# Shaping a minibinder against a PC4 domain protein

Target sequence: MSDEKNRPVQTFRDGNLKVAIWENTREDKTAYSVQFRRSYRDPDGQPREADTYYAGDLLRLSRLATQSYDRIGELRRADQSKMKPGRTSGHDQDRDR

Starting binder sequence: SEVEVKLPLSFYVESDEELEAKIISLLRRMVEGLEEGVSEDERSPEAREQIAELRRIIAEFAS

In silico complex, binder last:
């Protein structure tokens, strides 16, 4: 789906491999999409991307996967921090002693 | 003989548990692709090291 706002919140690269992370907020939820791509040049010199990989690419892909895991964890913890600190002021109201 | 592995590696997650499961599944598919594409006799030292490293990473996630 092409979209003017479609910009990743994070991109990691390793040579001709990359991973892109998009953040989507649906109603009251934040979700993440993760997409791996391999870039190459066709015989005419035009840049292209593929979702097929050679065996030699797989360790680098695994490192990109690990980076994506860590980054999404960071983003989710940051999002949770924004939601959680604002809930503390109501504790004294439960004083129906 | 270098094997081309067809891995459409895009996925969507809404929770930390889902993310971890998806990453583990992806890494296991990478190992499966490496092991299925090359017989043990033809596997280079570099490929053996790649498989071992991937299995180590998987173990870290599954721990």
């Amino acid at each position: 789906m092409s979209d003017e706002k479609n910009r990743p919140v994070q991109t990691f690269r390793d040579g001709n491999l990359k991973v892109a992370i998009w953040e989507n907020t649906r109603e009251d939820k934040t979700a993440y999409s993760v997409q791996f791509r391999r870039s190459y040049r066709d015989p005419d010199g035009q840049p292209r991307e593929a979702d097929t990989y050679y065996a030699g690419d797989l360790l680098r892909l695994s490192r990109l996967a690990t980076q994506s895991y860590d980054r999404i964890g960071e983003l989710r913890r940051a999002d949770q921090s924004k939601m959680k600190p604002g809930r503390t002021s109501g504790h004294d109201q439960d004083r129906d002693r | 003989s270098e094997v081309e592995v067809k891995l459409p590696l895009s996925f969507y997650v809404e929770s930390d548990e889902e993310l971890e499961a998806k990453i583990i599944s992806l890494l296991r598919r990478m190992v499966e692709g490496l092991e299925e594409g090359v017989s043990e006799d033809e596997r280079s030292p570099e490929a053996r090291e790649q498989i071992a490293e991937l299995r180590r990473i998987i173990a870290e996630f599954a721990s």

The target is a transcriptional coactivator p15 (PC4) C-terminal domain-containing protein from Alphaproteobacteria. The 63-residue binder runs its N-terminal loop along target D51 to Y54 and pairs a short strand with target Y32 to V34. Its two helices lie against the helical surface from target A55 to R76.

All structures and binding effects described here are computed rather than measured. Each round makes a substitution in the parent sequence, the best design up to that point.

## The helices and the paired strand

Does I23K reduce the binder's affinity for the target? No, predicted affinity stays about the same, and the parent sequence is kept. In the first helix, isoleucine rests against target A65 and Y69. Lysine keeps the tyrosine contact and hydrogen-bonds to target T66, perhaps offsetting the lost packing, while contacts elsewhere come and go.

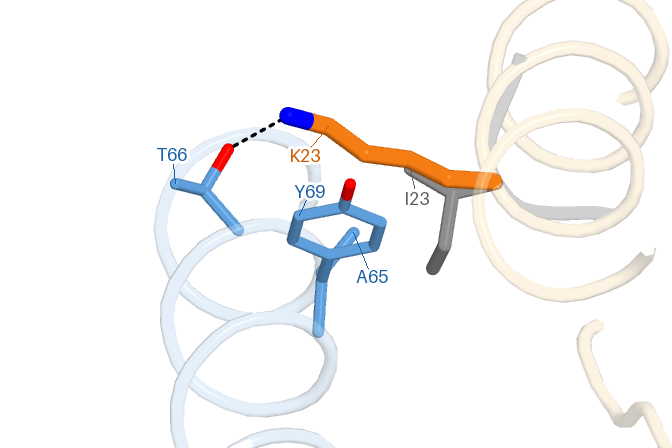
I23K beside target A65, T66 and Y69, with the old side chain gray, the new one orange and target residues blue. Each close-up shows one of several predicted models, with close polar atoms joined by dashes; the text counts only contacts that most of the models share.

What effect does I57S have on affinity? None is discernible in the prediction, so it is not adopted. This second-helix isoleucine only grazes target S62 and T66, and serine makes no lasting contact. There seems to be little to lose by shrinking it.

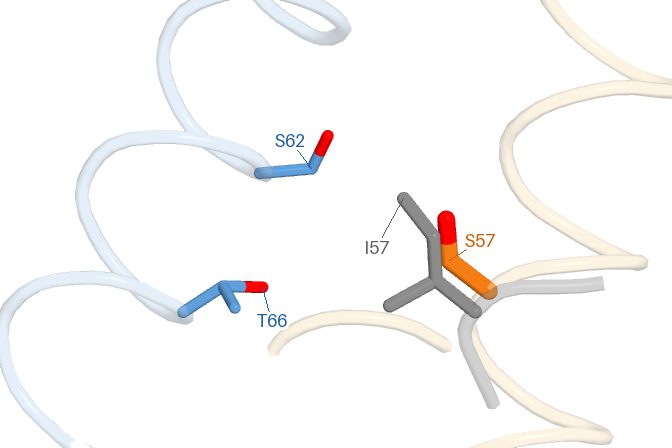
I57S with target S62 and T66.

Does V13W make the binder–target association less stable? Yes, it is predicted to be less stable. Valine, in the binder's strand, shares a backbone hydrogen bond with target Y32 and nestles against it. With tryptophan the binder cannot be placed reliably, so crowding by the large ring is only a plausible explanation.

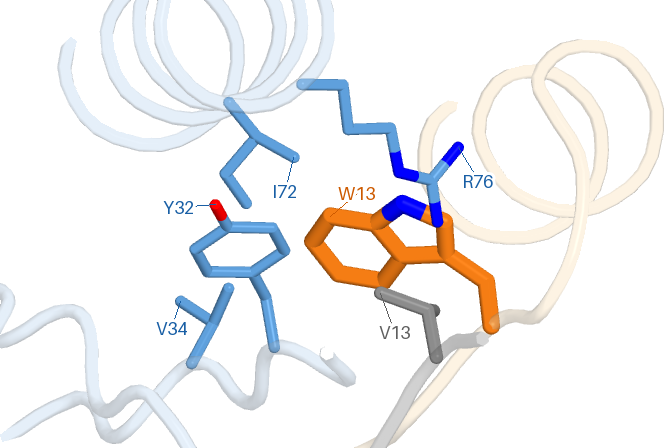
V13W among target Y32, V34, I72 and R76.

Is F11S likely to make the binder stickier? No, it is expected to be less sticky. Phenylalanine lies against target V34 while their backbones pair, and the serine variant has no dependable binding geometry. Serine could offer the same backbone bond, which suggests that the large nonpolar side chain matters.

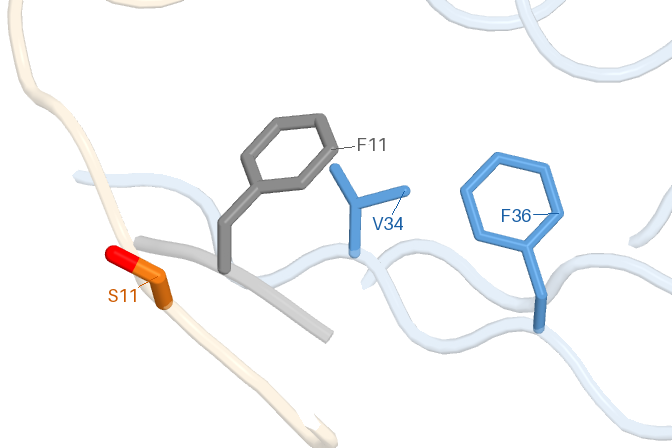
F11S laid onto the parent's pose, with target V34 and F36.

## The N-terminal loop and the central contacts

Following E2W, how does the binder compare with the parent sequence? It is predicted to bind comparably, and glutamate stays. Both side chains merely brush target Y54, although binder Y12 gains contact with target S33. A hydrophobic ring probably adds little at a chain end where it is not buried.

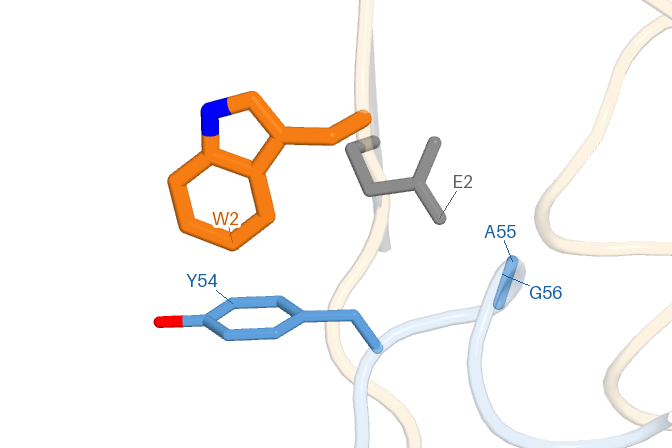
E2W near target Y54, A55 and G56.

Does F11Q reduce affinity? Yes, computed affinity falls. The fit of phenylalanine against target V34 again gives way to an uncertain placement of the binder. Glutamine is longer than serine, but apparently neither polar side chain can stand in for the ring.

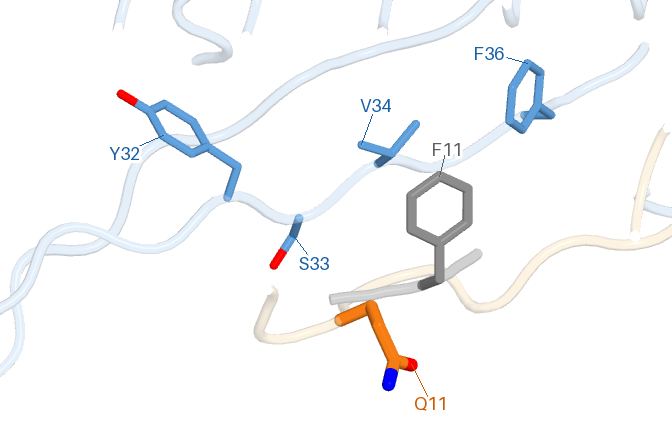
F11Q laid onto the parent's pose, with target Y32, S33, V34 and F36.

How does L26P affect affinity? Predicted affinity decreases. Leucine reaches from the first helix to target F36, whereas the proline variant yields no trustworthy arrangement. Proline lacks the backbone NH needed for helical hydrogen bonding, so it may distort the helix.

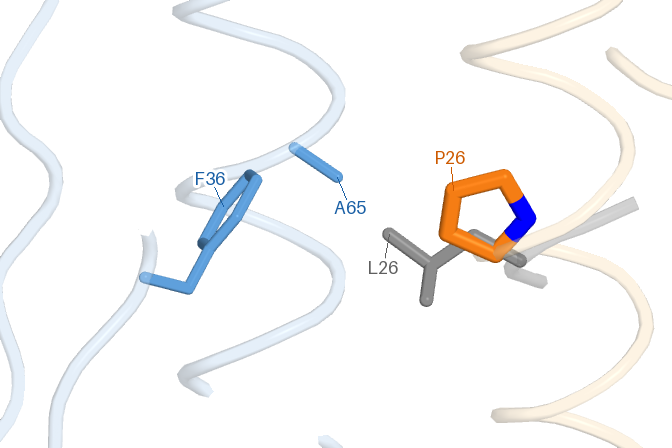
L26P with target F36 and A65.

Does E4P make the association less stable? No, the modelled association becomes more stable, and E4P joins the parent sequence. Proline touches target T52 and Y54 just as glutamate does, and binder V3 loses a backbone hydrogen bond to target A55, so contacts do not explain the gain. Proline may stiffen this loop in a shape suited to binding.

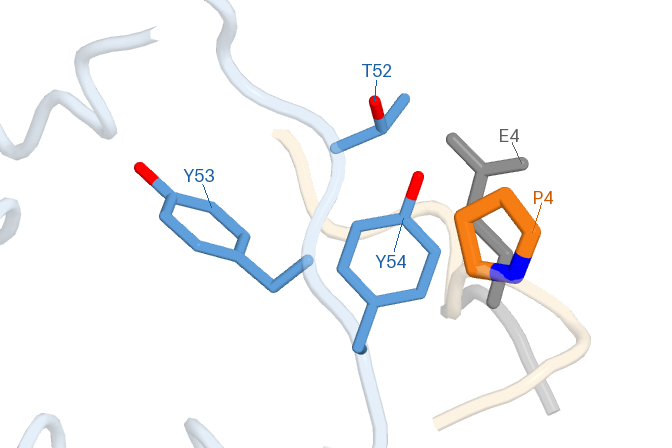
E4P alongside target T52, Y53 and Y54.

## The target's helical face and neighboring loop

Is Q50L likely to make the binder stickier? Yes, it is predicted to be stickier, and Q50L is carried forward. In the current parent, this second-helix glutamine has no persistent partner. Leucine settles against target A55 and L59, plausibly covering a nonpolar patch. The binder's loop also engages target D51, through a salt bridge from K6 and a backbone hydrogen bond from L7.

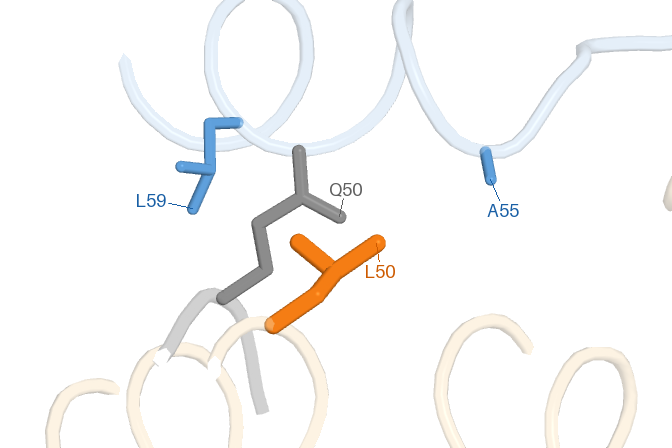
Q50L with target A55 and L59.

After K6R, how does binding compare with that of the parent sequence? It is computed to be comparable, so lysine remains. Arginine preserves the salt bridge to target D51 and the contact with target T52. Either positive side chain seems to serve at this loop position.

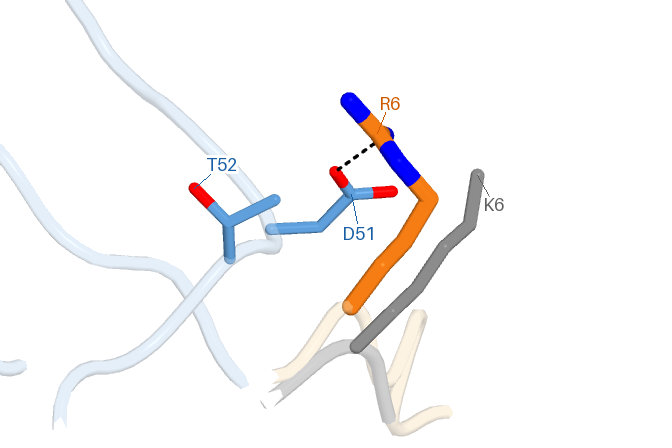
K6R beside target D51 and T52.

Does F61A lower affinity? Yes, predicted affinity drops sharply. Phenylalanine near the end of the second helix leans on target Y69, while alanine has no consistent contact. Binder F11 also loses target F36, and binder E53 loses target L59. The ring may therefore help seat the wider interface.

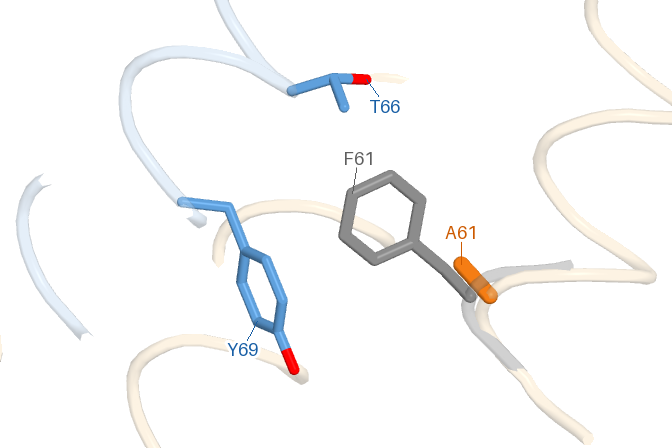
F61A with target T66 and Y69.

What does I57F do to affinity? It causes a large predicted decrease. Isoleucine scarcely reaches target S62, whereas phenylalanine presses on target Y69. That added contact does not explain the loss. Since serine is tolerated here, the ring may be too bulky for a region where binder F61 already meets the same tyrosine.

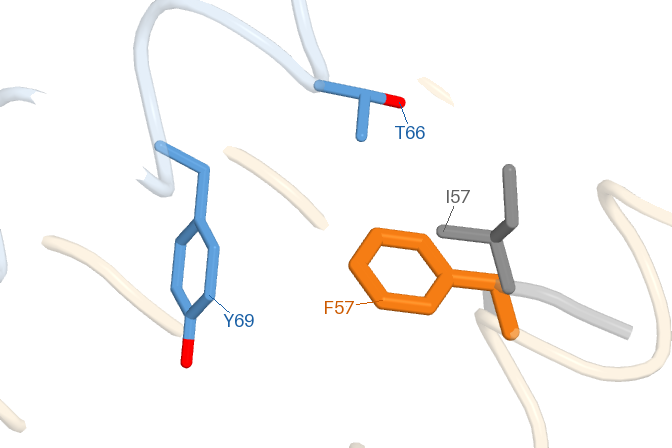
I57F with target T66 and Y69, the parent binder laid onto the new pose.

Does L19F destabilize the association? Yes, the complex is predicted to be less stable. Leucine in the first helix sits against target Y69 and I72. Phenylalanine keeps both and adds target V34 and S68. Touching more residues need not mean fitting better, and the rigid ring may strain the packing.

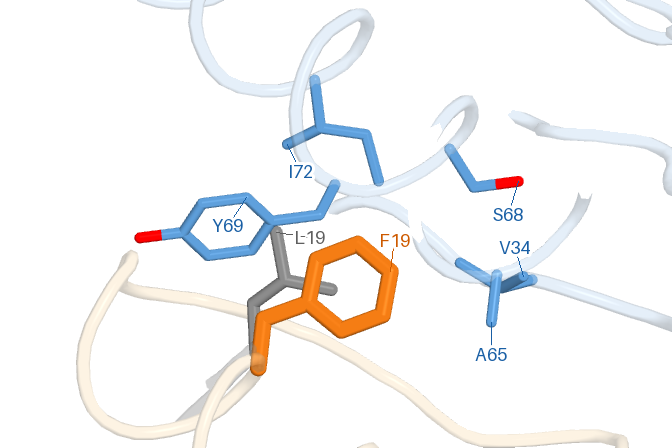
L19F among target V34, A65, S68, Y69 and I72.

Is I23F likely to make the binder stickier? No, it is expected to be far less sticky. Both residues contact target A65 and Y69, but with phenylalanine, binder F11 and V13 lose their packing against target F36 and Y32, respectively. Unlike flexible lysine, the ring may wedge the surfaces apart.

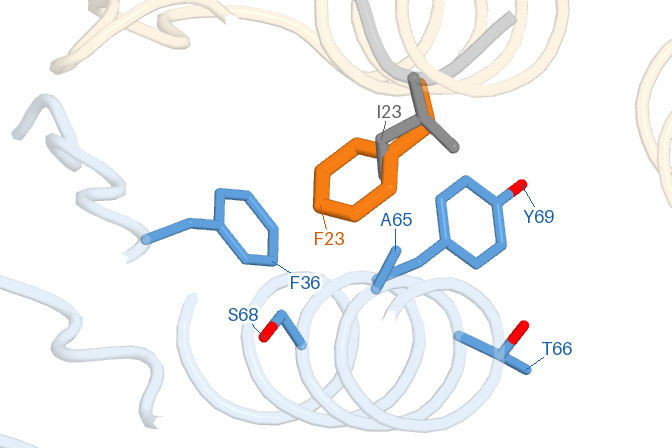
I23F among target F36, A65, T66, S68 and Y69.

## Side chains across the strand, loop and helices

Following V13L, how does the binder compare with the parent sequence? It is predicted to bind much worse. The backbone hydrogen bond to target Y32 survives, but the packing against that residue disappears, as does the salt bridge from binder K6 to target D51. Together with V13W, this suggests a need for compact valine, whose beta branching also suits a strand.

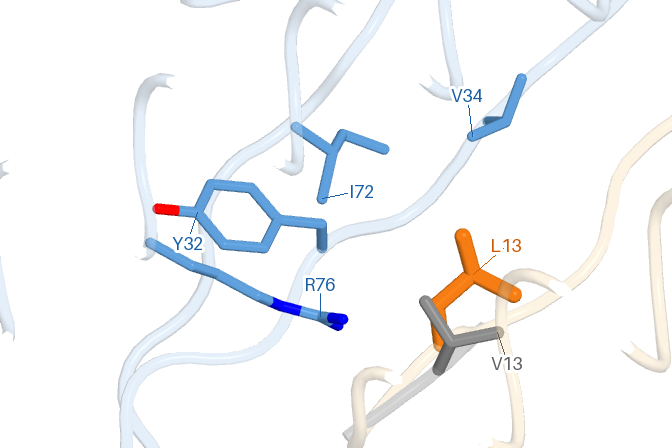
V13L among target Y32, V34, I72 and R76.

Does E53A reduce affinity? No, computed affinity is essentially unchanged, and the parent sequence stands. Glutamate in the second helix lies against target L59, which alanine only skims. That contact appears to contribute little.

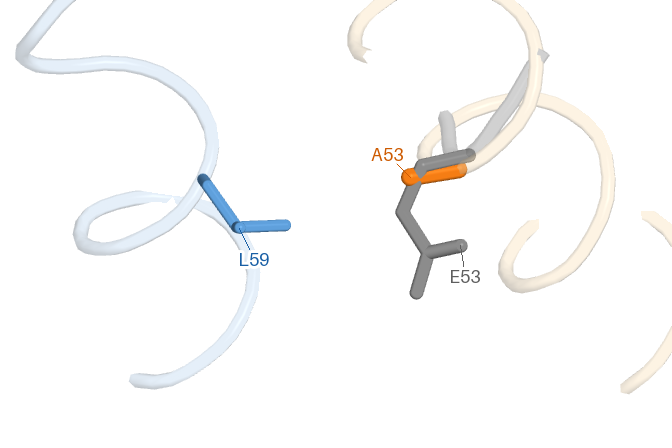
E53A beside target L59.

What is the effect of V5L on affinity? Predicted affinity increases, and V5L enters the parent sequence. Either residue pairs its backbone with target Y53, so the direct contact does not account for the difference. Binder P4 now also meets target Y53, and binder L9 reaches target L61, hinting at a better-seated loop.

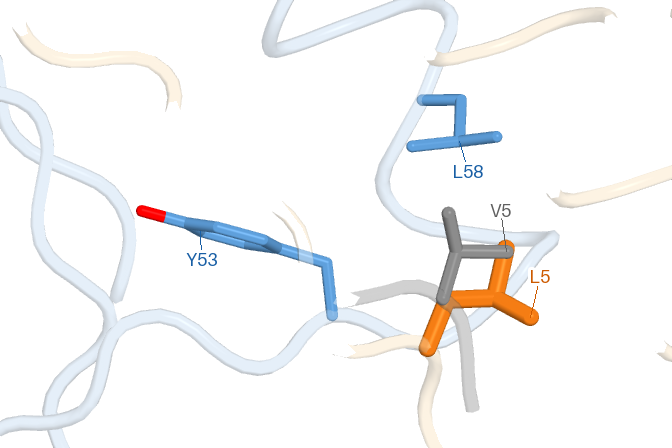
V5L with target Y53 and L58.

Does L26V make the association less stable? No, it is modelled as more stable, and L26V is retained. Valine keeps leucine's contact with target F36, and binder F11 regains that ring, though binder L9 lets go of target Y53. A smaller nonpolar side chain may leave room for its neighbors without the backbone disruption expected of proline.

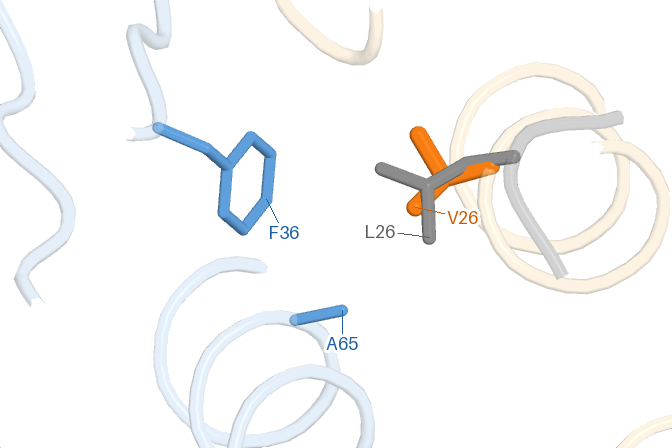
L26V with target F36 and A65.

Is I23Q likely to make the binder stickier? No, the prediction is a less sticky binder. Glutamine retains isoleucine's contacts with target A65 and Y69 and adds a hydrogen bond to the backbone of target A65. That bond may not repay the cost of removing water from the amide. Lysine's tolerance in an earlier parent shows that polarity alone is not the explanation.

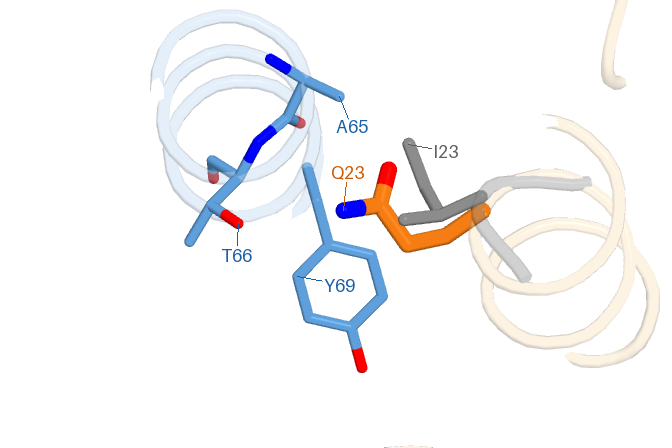
I23Q beside target A65, T66 and Y69.

## The whole interface

The best design carries E4P+V5L+L26V+Q50L and is predicted to bind far better than the starting binder, with a confidently modelled interface.

Final binder sequence: SEVPLKLPLSFYVESDEELEAKIISVLRRMVEGLEEGVSEDERSPEARELIAELRRIIAEFAS

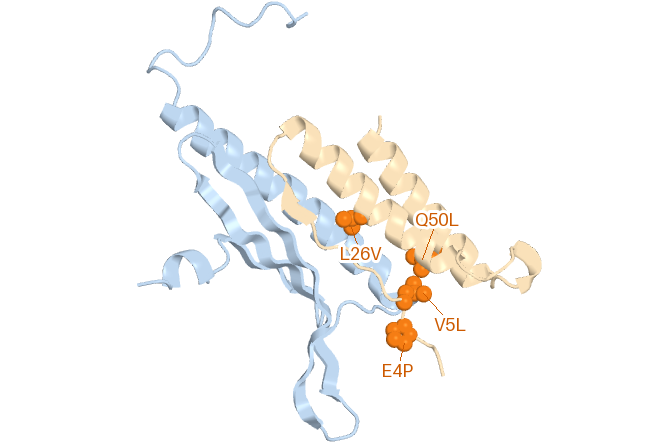
The final complex, with the target pale blue, the binder pale orange and the side chains changed by E4P+V5L+L26V+Q50L as orange spheres.

The predictions favor a binder that pairs its backbone with the target and surrounds that pairing with nonpolar side chains of the proper size. In the binder's strand, that means aromatic F11 against target V34 and F36, and compact V13 against target Y32. Around target Y69, they favor aliphatic L19 and I23 and aromatic F61 on the binder. Small binder V26 suits target F36, and binder L50 suits target A55 and L59. The binder's loop does best with rigid P4, leucine at position 5 and a positive residue at position 6 facing target D51.

Binder positions 2 and 53 tolerate the substitutions tried, as position 57 does serine and position 23 lysine. The predictions argue against polar replacements for binder F11, larger residues at 13, phenylalanine at 19, 23 or 57, glutamine at 23, proline at 26, and trimming F61 to alanine.